Nanobody design against a HigA family antidote protein

The target was a HigA family addiction module antidote protein from Silvanigrella aquatica.

Target sequence: MYKSETFISMPTSGWEVNVKPVSPGEILQEEFLKPFRMSQSQLAKILSCDVKTINKICNGRSSITARTALGFAKVFGTSPEFWLQLQIATDLWAERNREEKIA

Starting nanobody, numbered sequentially along the chain: QVQLQESGGGLVQAGGSLRLSCAASGYTDLIWATGWYRQAPGKEREFVAAITRGGYSWYADSVKGRFTISRDNAKNTVYLQMNSLKPEDTAVYYCAAKTIGASSELYWGQGTQVTVSS

A model of the two together, with the target as the first chain:
């Protein structure tokens, strides 16, 4: 089973871990597209979607939706939750840091 | 750790066929994709084909229509069926795999020689 080193050697000096998580778009690009030269266009073709949809996800300009998570899961053999959990972590981090900045 | 062993390379006449195999061992459940690269003398290593755990495949333009990548779920083995071979397909063919995890590095096999004679 998974070893519980969440986000690698997290700062453990306290109760809060405030390390920016890797975005779903960065994971898609670095761990899935780059290693085997899959282009954004090739992925869009497989998913029957506009390549701009993939581009926006990769650049962090659009969030992972349930539809997209199911599509990526089918293509890559991950769970759909893998993608949605990355998005949840990204969203929570962004909101926590917005509140801190406002305060 | 993932270990990859290629087989099926050899000498074949132009127009012929070969099937390469890539058997994976170790932590194979974490592999999300397996694929093939090739390197001819004096050239950069180039992508050939890949297949995901979900069964989706894609190909370099130079081999599309002639090569077919497939996987055997029970044997942790990926195959590259190479048809209508041309002399320019001559290269060392490397199997590569990528796991889901913190490391972004590909796991590589040692390569198998494919030689296509005129």
């Amino acid at each position: 089973m998974y070893k519980s080193e969440t986000f690698i050697s997290m700062p453990t000096s306290g109760w809060e871990v405030n390390v920016k998580p890797v975005s779903p778009g960065e994971i898609l690009q670095e761990e899935f597209l780059k290693p085997f030269r899959m282009s954004q266009s090739q992925l869009a073709k497989i998913l029957s979607c506009d390549v701009k949809t993939i581009n926006k996800i990769c650049n962090g300009r659009s969030s992972i939706t349930a539809r997209t998570a199911l599509g990526f899961a089918k293509v890559f053999g991950t769970s759909p939750e893998f993608w949605l959990q990355l998005q949840i972590a990204t969203d929570l981090w962004a909101e926590r840091n917005r509140e801190e900045k406002i305060a | 750790q993932v270990q990859l062993q290629e087989s099926g390379g050899g000498l074949v006449q132009a127009g012929g066929s070969l099937r390469l195999s890539c058997a994976a061992s170790g932590y194979t459940d974490l592999i999300w994709a397996t694929g093939w690269y090739r390197q001819a003398p004096g050239k950069e290593r180039e992508f050939v084909a890949a297949i995901t755990r979900g069964g989706y495949s894609w190909y370099a333009d130079s081999v599309k229509g002639r090569f077919t990548i497939s996987r055997d779920n029970a044997k942790n083995t990926v195959y590259l069926q190479m048809n209508s071979l041309k002399p320019e397909d001559t290269a060392v063919y490397y199997c590569a795999a990528k796991t889901i995890g913190a490391s972004s590095e590909l796991y590589w096999g040692q390569g198998t020689q494919v030689t296509v004679s005129s």

Every structure and binding effect described here was computed, and none was measured.

The starting nanobody served as the template, the best design so far, and the first variant carried the swap Tyr56Asn in CDR2. It ranked far lower. Tyr56 had rested against the target's Ile46, Lys74 and Val75, all helical residues, whereas the asparagine variant could not be placed reliably. A short polar amide is probably a poor substitute for an aromatic ring on this largely nonpolar patch.

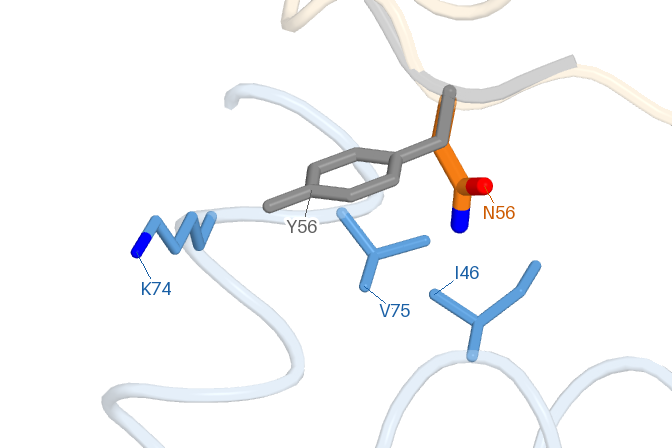
Tyr56Asn laid onto the template's pose, with the old side chain in gray, the new one in orange and the target's Ile46, Lys74 and Val75 in blue. The close-ups each come from a single predicted structure, whose polar contacts are dashed; only those that persist from model to model count as bonds in the text.

With Gly101Leu in CDR3, the modelled interface was about as good as before. The glycine had no consistent target contact, and leucine only grazed the target's Glu31. Elsewhere, the binder's Lys98 gained contact with target Phe36, but Trp32 lost its hydrogen bond to the Glu31 backbone and Thr52 lost its hold on target Val75. The template was kept.

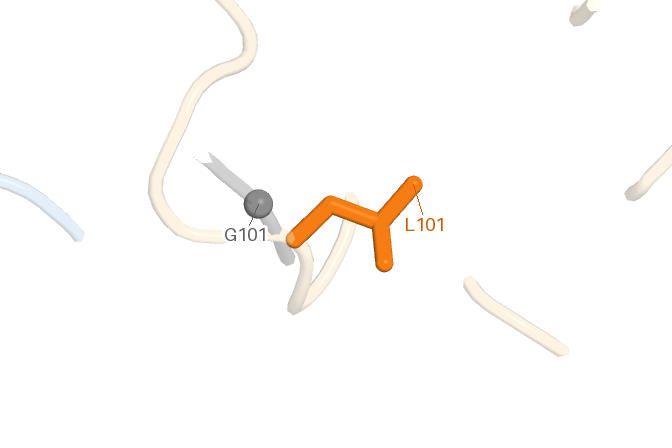
Gly101Leu, with no target residue near enough to be drawn.

Gly35Tyr, in CDR1, was predicted to bind much more weakly. The glycine lay just within reach of Phe36, a loop residue of the target, and with tyrosine no dependable binding arrangement emerged. Since several binder side chains already surrounded Phe36, the new ring may have filled the space it needed.

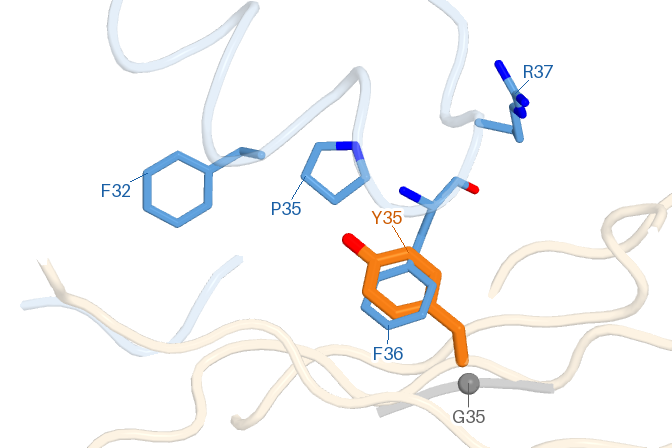
Gly35Tyr laid onto the template's pose, with the target's Phe32, Pro35, Phe36 and Arg37.

Gly35Trp, at the same position, also ranked far lower. The slight contact between glycine and target Phe36 again gave way to an uncertain complex. Both aromatic swaps suggested that this glycine was useful for the room it left, although smaller replacements went untested.

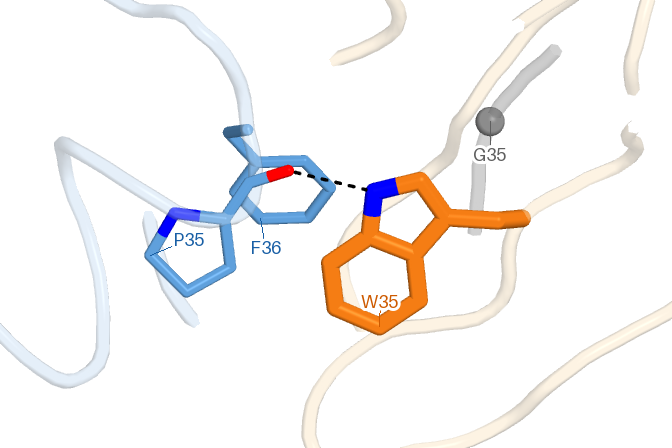
Gly35Trp beside the target's Pro35 and Phe36.

The modelled interface deteriorated sharply with Lys98Arg in CDR3. Lysine had formed a salt bridge with the target's Glu31 and lain against Glu31 and Pro35. Arginine kept the salt bridge and leaned on Pro35 and Phe36, while the binder's Trp32 also reached Phe36. These contacts did not explain so large a loss, though the broad guanidinium group may have fitted less well than lysine's slender tip.

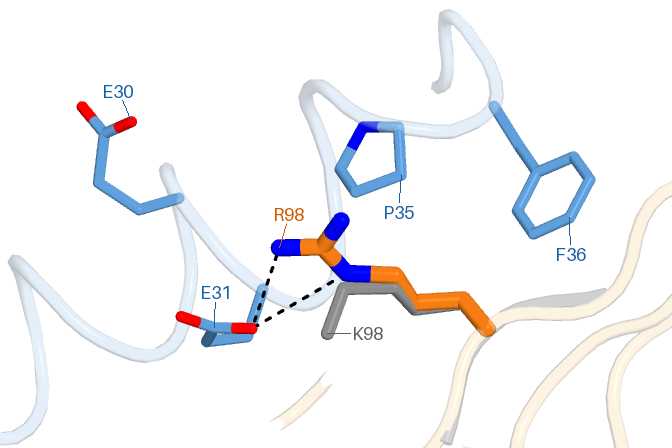
Lys98Arg with the target's Glu30, Glu31, Pro35 and Phe36.

Lys98His likewise fell far below the template in rank. Where lysine had paired with target Glu31, histidine left the nanobody without a well-defined position. Shorter and mostly uncharged at neutral pH, it was unlikely to reproduce lysine's reach or charge.

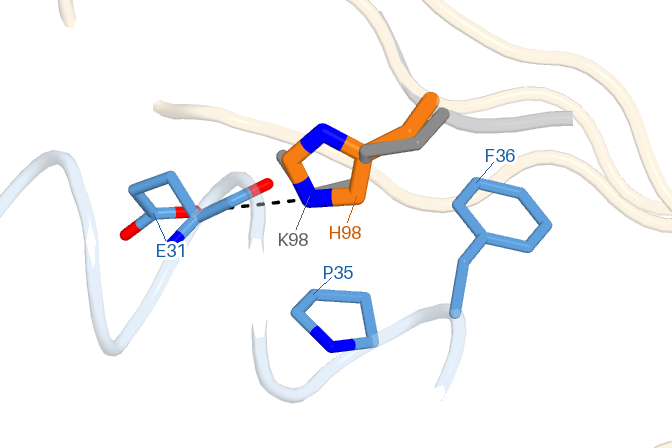
Lys98His with the target's Glu31, Pro35 and Phe36.

The next variant, Tyr56Ala, was predicted to bind more weakly. Alanine still met the target's Ile46 but no longer reached Lys74 or Val75, and new contacts from the binder's Trp32 and Lys98 to target Phe36 did not compensate. Together with the asparagine swap, this suggested that the patch needed a broad side chain able to span it.

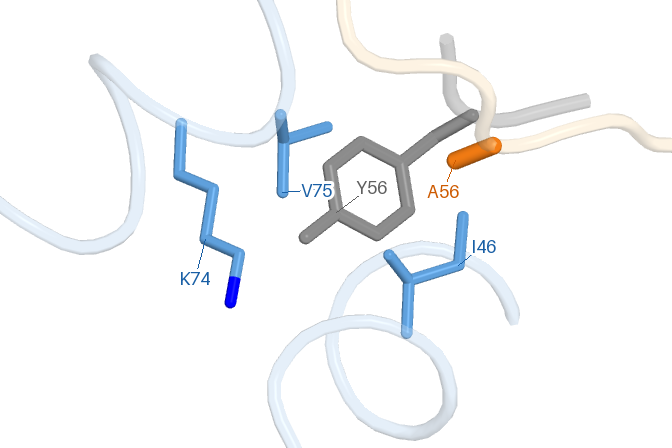
Tyr56Ala with the target's Ile46, Lys74 and Val75.

Leu106Thr, in CDR3, made the modelled interface deteriorate severely. Leucine had covered the target's Pro35 and Phe36, and with threonine the placement of the nanobody became doubtful. Threonine is shorter and carries a hydroxyl, so it probably sheltered these nonpolar rings poorly.

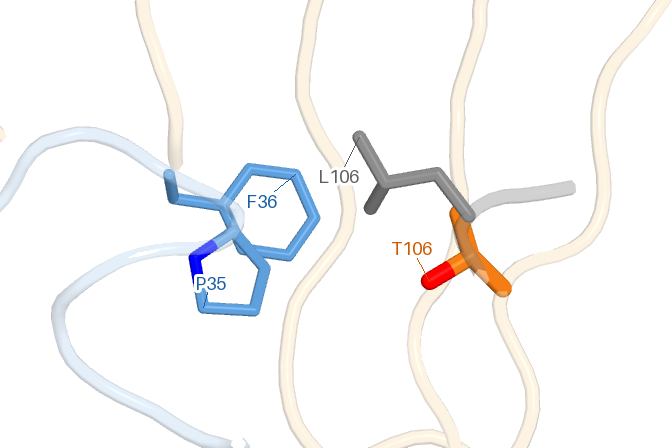
Leu106Thr beside the target's Pro35 and Phe36.

Thr34Met, in CDR1, was predicted to bind more tightly. Both threonine and methionine only brushed the target's Phe36, and the contact gained was between Phe36 and the binder's Lys98. That contact had also appeared in variants that did not improve, so it was no sufficient explanation. Position 34 usually faces a nanobody's core, where methionine may have supported the loops better. This variant became the template.

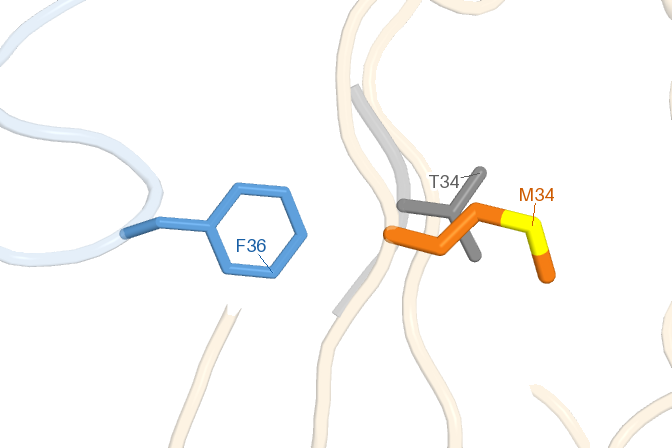
Thr34Met near the target's Phe36.

On the Met34 template, Lys98Arg again ranked far lower. Lysine now lay against the target's Glu31, Pro35 and Phe36 while holding its salt bridge, and this time arginine yielded no trustworthy arrangement of the complex. A positive charge alone was apparently not enough here.

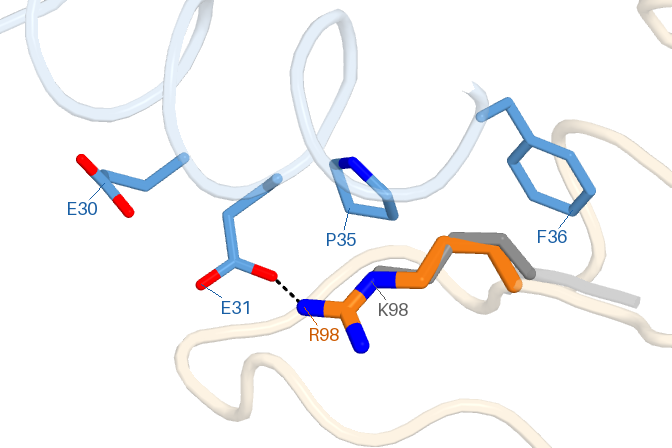
Lys98Arg with the target's Glu30, Glu31, Pro35 and Phe36.

Gly101Leu was also repeated on this template, and it was predicted to bind more weakly. Glycine and leucine each made only glancing contact with target Glu31, so the contacts left the decline unexplained. In neither background had leucine found a real surface to cover, and it may have restricted a loop that glycine left flexible.

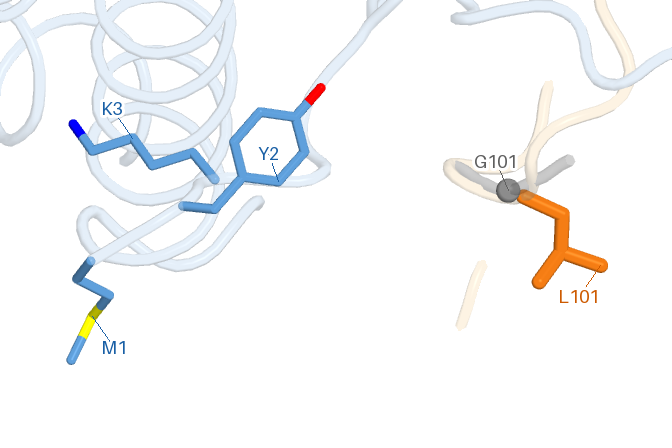
Gly101Leu with the target's Met1, Tyr2 and Lys3.

At the neighboring CDR3 position, Ala102Trp ranked lower. Alanine had made no lasting contact, whereas tryptophan reached the target's Val22 and Ile27. Such nonpolar packing looks attractive, but accommodating the large ring may have strained the loop. Added contact did not guarantee a better prediction.

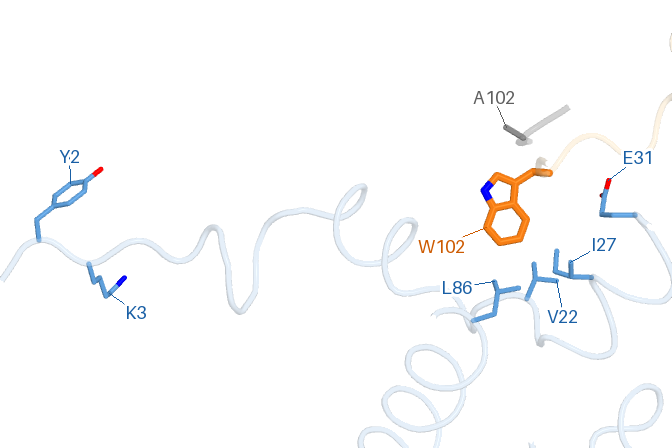
Ala102Trp with the target's Val22, Ile27 and other nearby residues.

The modelled interface also deteriorated with Ala97Met in CDR3. Like alanine, methionine stayed at the fringe of the target's Phe36, so the contacts offered no explanation. The extra bulk may have crowded the base of the loop, next to the binder's Lys98.

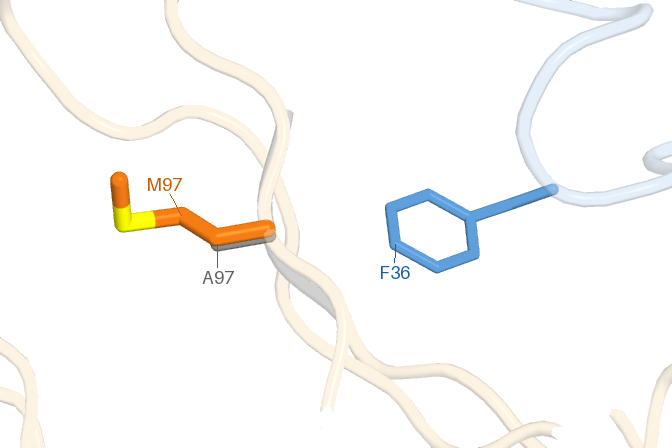
Ala97Met near the target's Phe36.

Ala33Met, in CDR1, left the ranking essentially unchanged. Alanine had touched the target's Phe36, and methionine extended to Phe32 and Phe76 as well. The binder's Thr52 gained contact with target Phe76 and Arg53 with target Gly77, but Trp32 lost Phe76. Methionine suits an aromatic cluster, yet here it may partly have taken over packing that the tryptophan already supplied. The template stayed as it was.

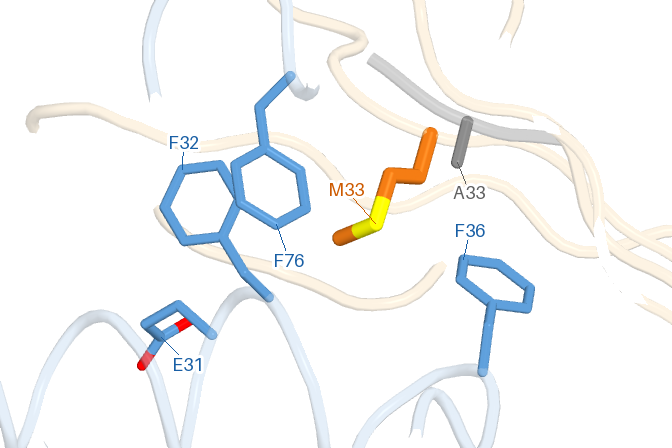
Ala33Met with the target's Glu31, Phe32, Phe36 and Phe76.

Lys98His, now on the Met34 template, was predicted to bind much more weakly. Histidine kept lysine's packing against the target's Glu31, Pro35 and Phe36, and the binder's Trp32 gained contact with Phe36. However, a hydrogen bond to the Glu31 backbone replaced the salt bridge. Packing without the charge pair seemed insufficient, just as the charge pair had been with arginine.

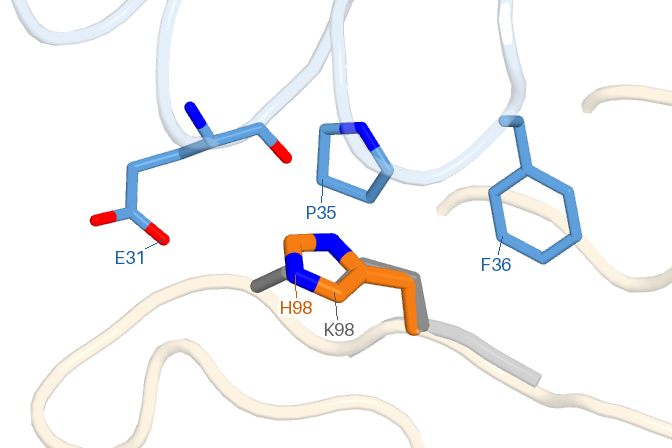
Lys98His with the target's Glu31, Pro35 and Phe36.

With Ala33Gly, the modelled interface improved. Glycine gave up most of alanine's contact with the target's Phe36, but the binder's Trp32 now reached that ring while keeping Phe76. Thr52 met target Phe76 and Arg53 met target Gly77, as they had with methionine, so those contacts alone could not account for the gain. Removing the methyl group may have let Trp32 settle among the phenylalanines, whereas methionine had competed with it. This variant, carrying Gly33 and Met34, became the template.

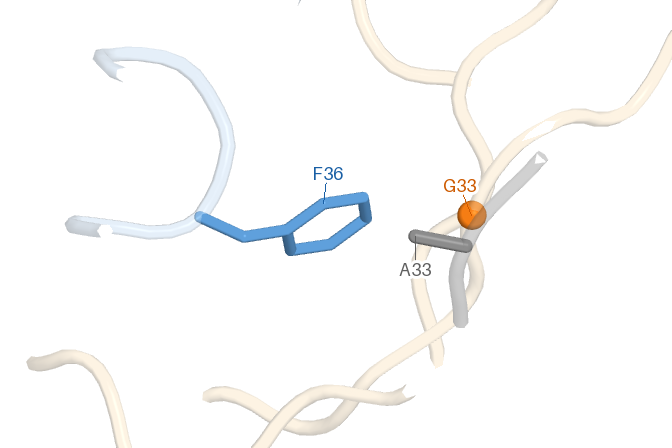
Ala33Gly near the target's Phe36.

Lys98Asn ranked far below this template. Asparagine formed a hydrogen bond to the backbone of target Glu31 but lost lysine's salt bridge and its packing on Glu31, Pro35 and Phe36. The binder's Trp32 also lost its hydrogen bond to Glu31, while Trp58 gained contact with target Arg37. A short neutral side chain apparently could replace neither lysine's charge nor its long hydrocarbon stem.

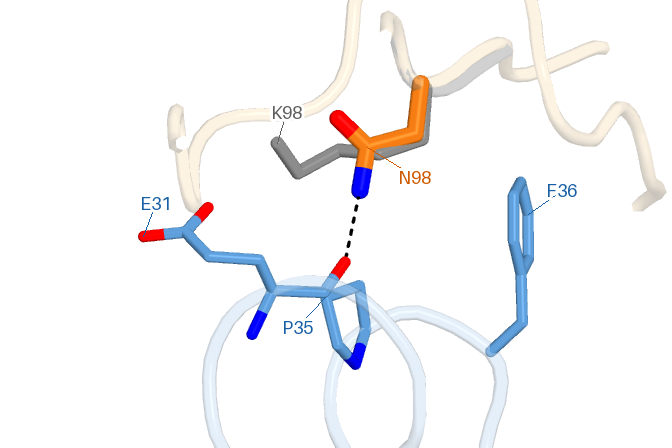
Lys98Asn with the target's Glu31, Pro35 and Phe36.

The best design overall combined Thr34Met and Ala33Gly. It ranked far higher than the starting nanobody, and its interface was predicted with confidence.

Final sequence: QVQLQESGGGLVQAGGSLRLSCAASGYTDLIWGMGWYRQAPGKEREFVAAITRGGYSWYADSVKGRFTISRDNAKNTVYLQMNSLKPEDTAVYYCAAKTIGASSELYWGQGTQVTVSS

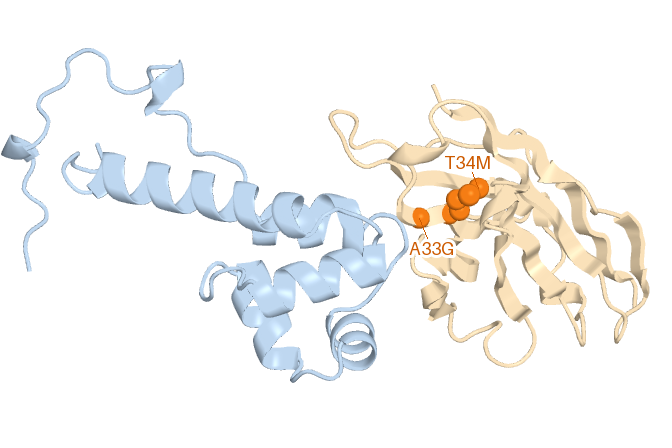
The final complex, with the target in pale blue, the binder in pale orange and the side chains that differ from the start as orange spheres.

The predictions favored a binder that enclosed the target's Phe36 with aromatic and nonpolar side chains. Trp32, Tyr37, Phe47, Ala50, Trp58, Ala96 and Leu106 served this purpose, along with the stem of Lys98. The binder's Trp32, Tyr37 and Trp58 also formed hydrogen bonds to the target backbone at Glu31, Pro35 and Phe36, respectively. Thr52 and Gly54 bonded to the backbone of target Val75, and Ile100 covered target Thr78 and Phe82. Most of these positions were never swapped, so their roles rested on the modelled structure alone.

Among the binder positions tested, the predictions favored lysine at 98, both charged and slender, opposite target Glu31. They also favored a broad aromatic ring at 56 across target Ile46, Lys74 and Val75, and nonpolar leucine at 106 over target Pro35 and Phe36. In CDR1, they preferred glycine at 33 and 35 and methionine at 34. The swaps to avoid were aromatic rings at 35, arginine, histidine or asparagine at 98, and shorter side chains at 56 or 106. Extra bulk at 97, 101 or 102 brought no predicted benefit and usually lowered the rank.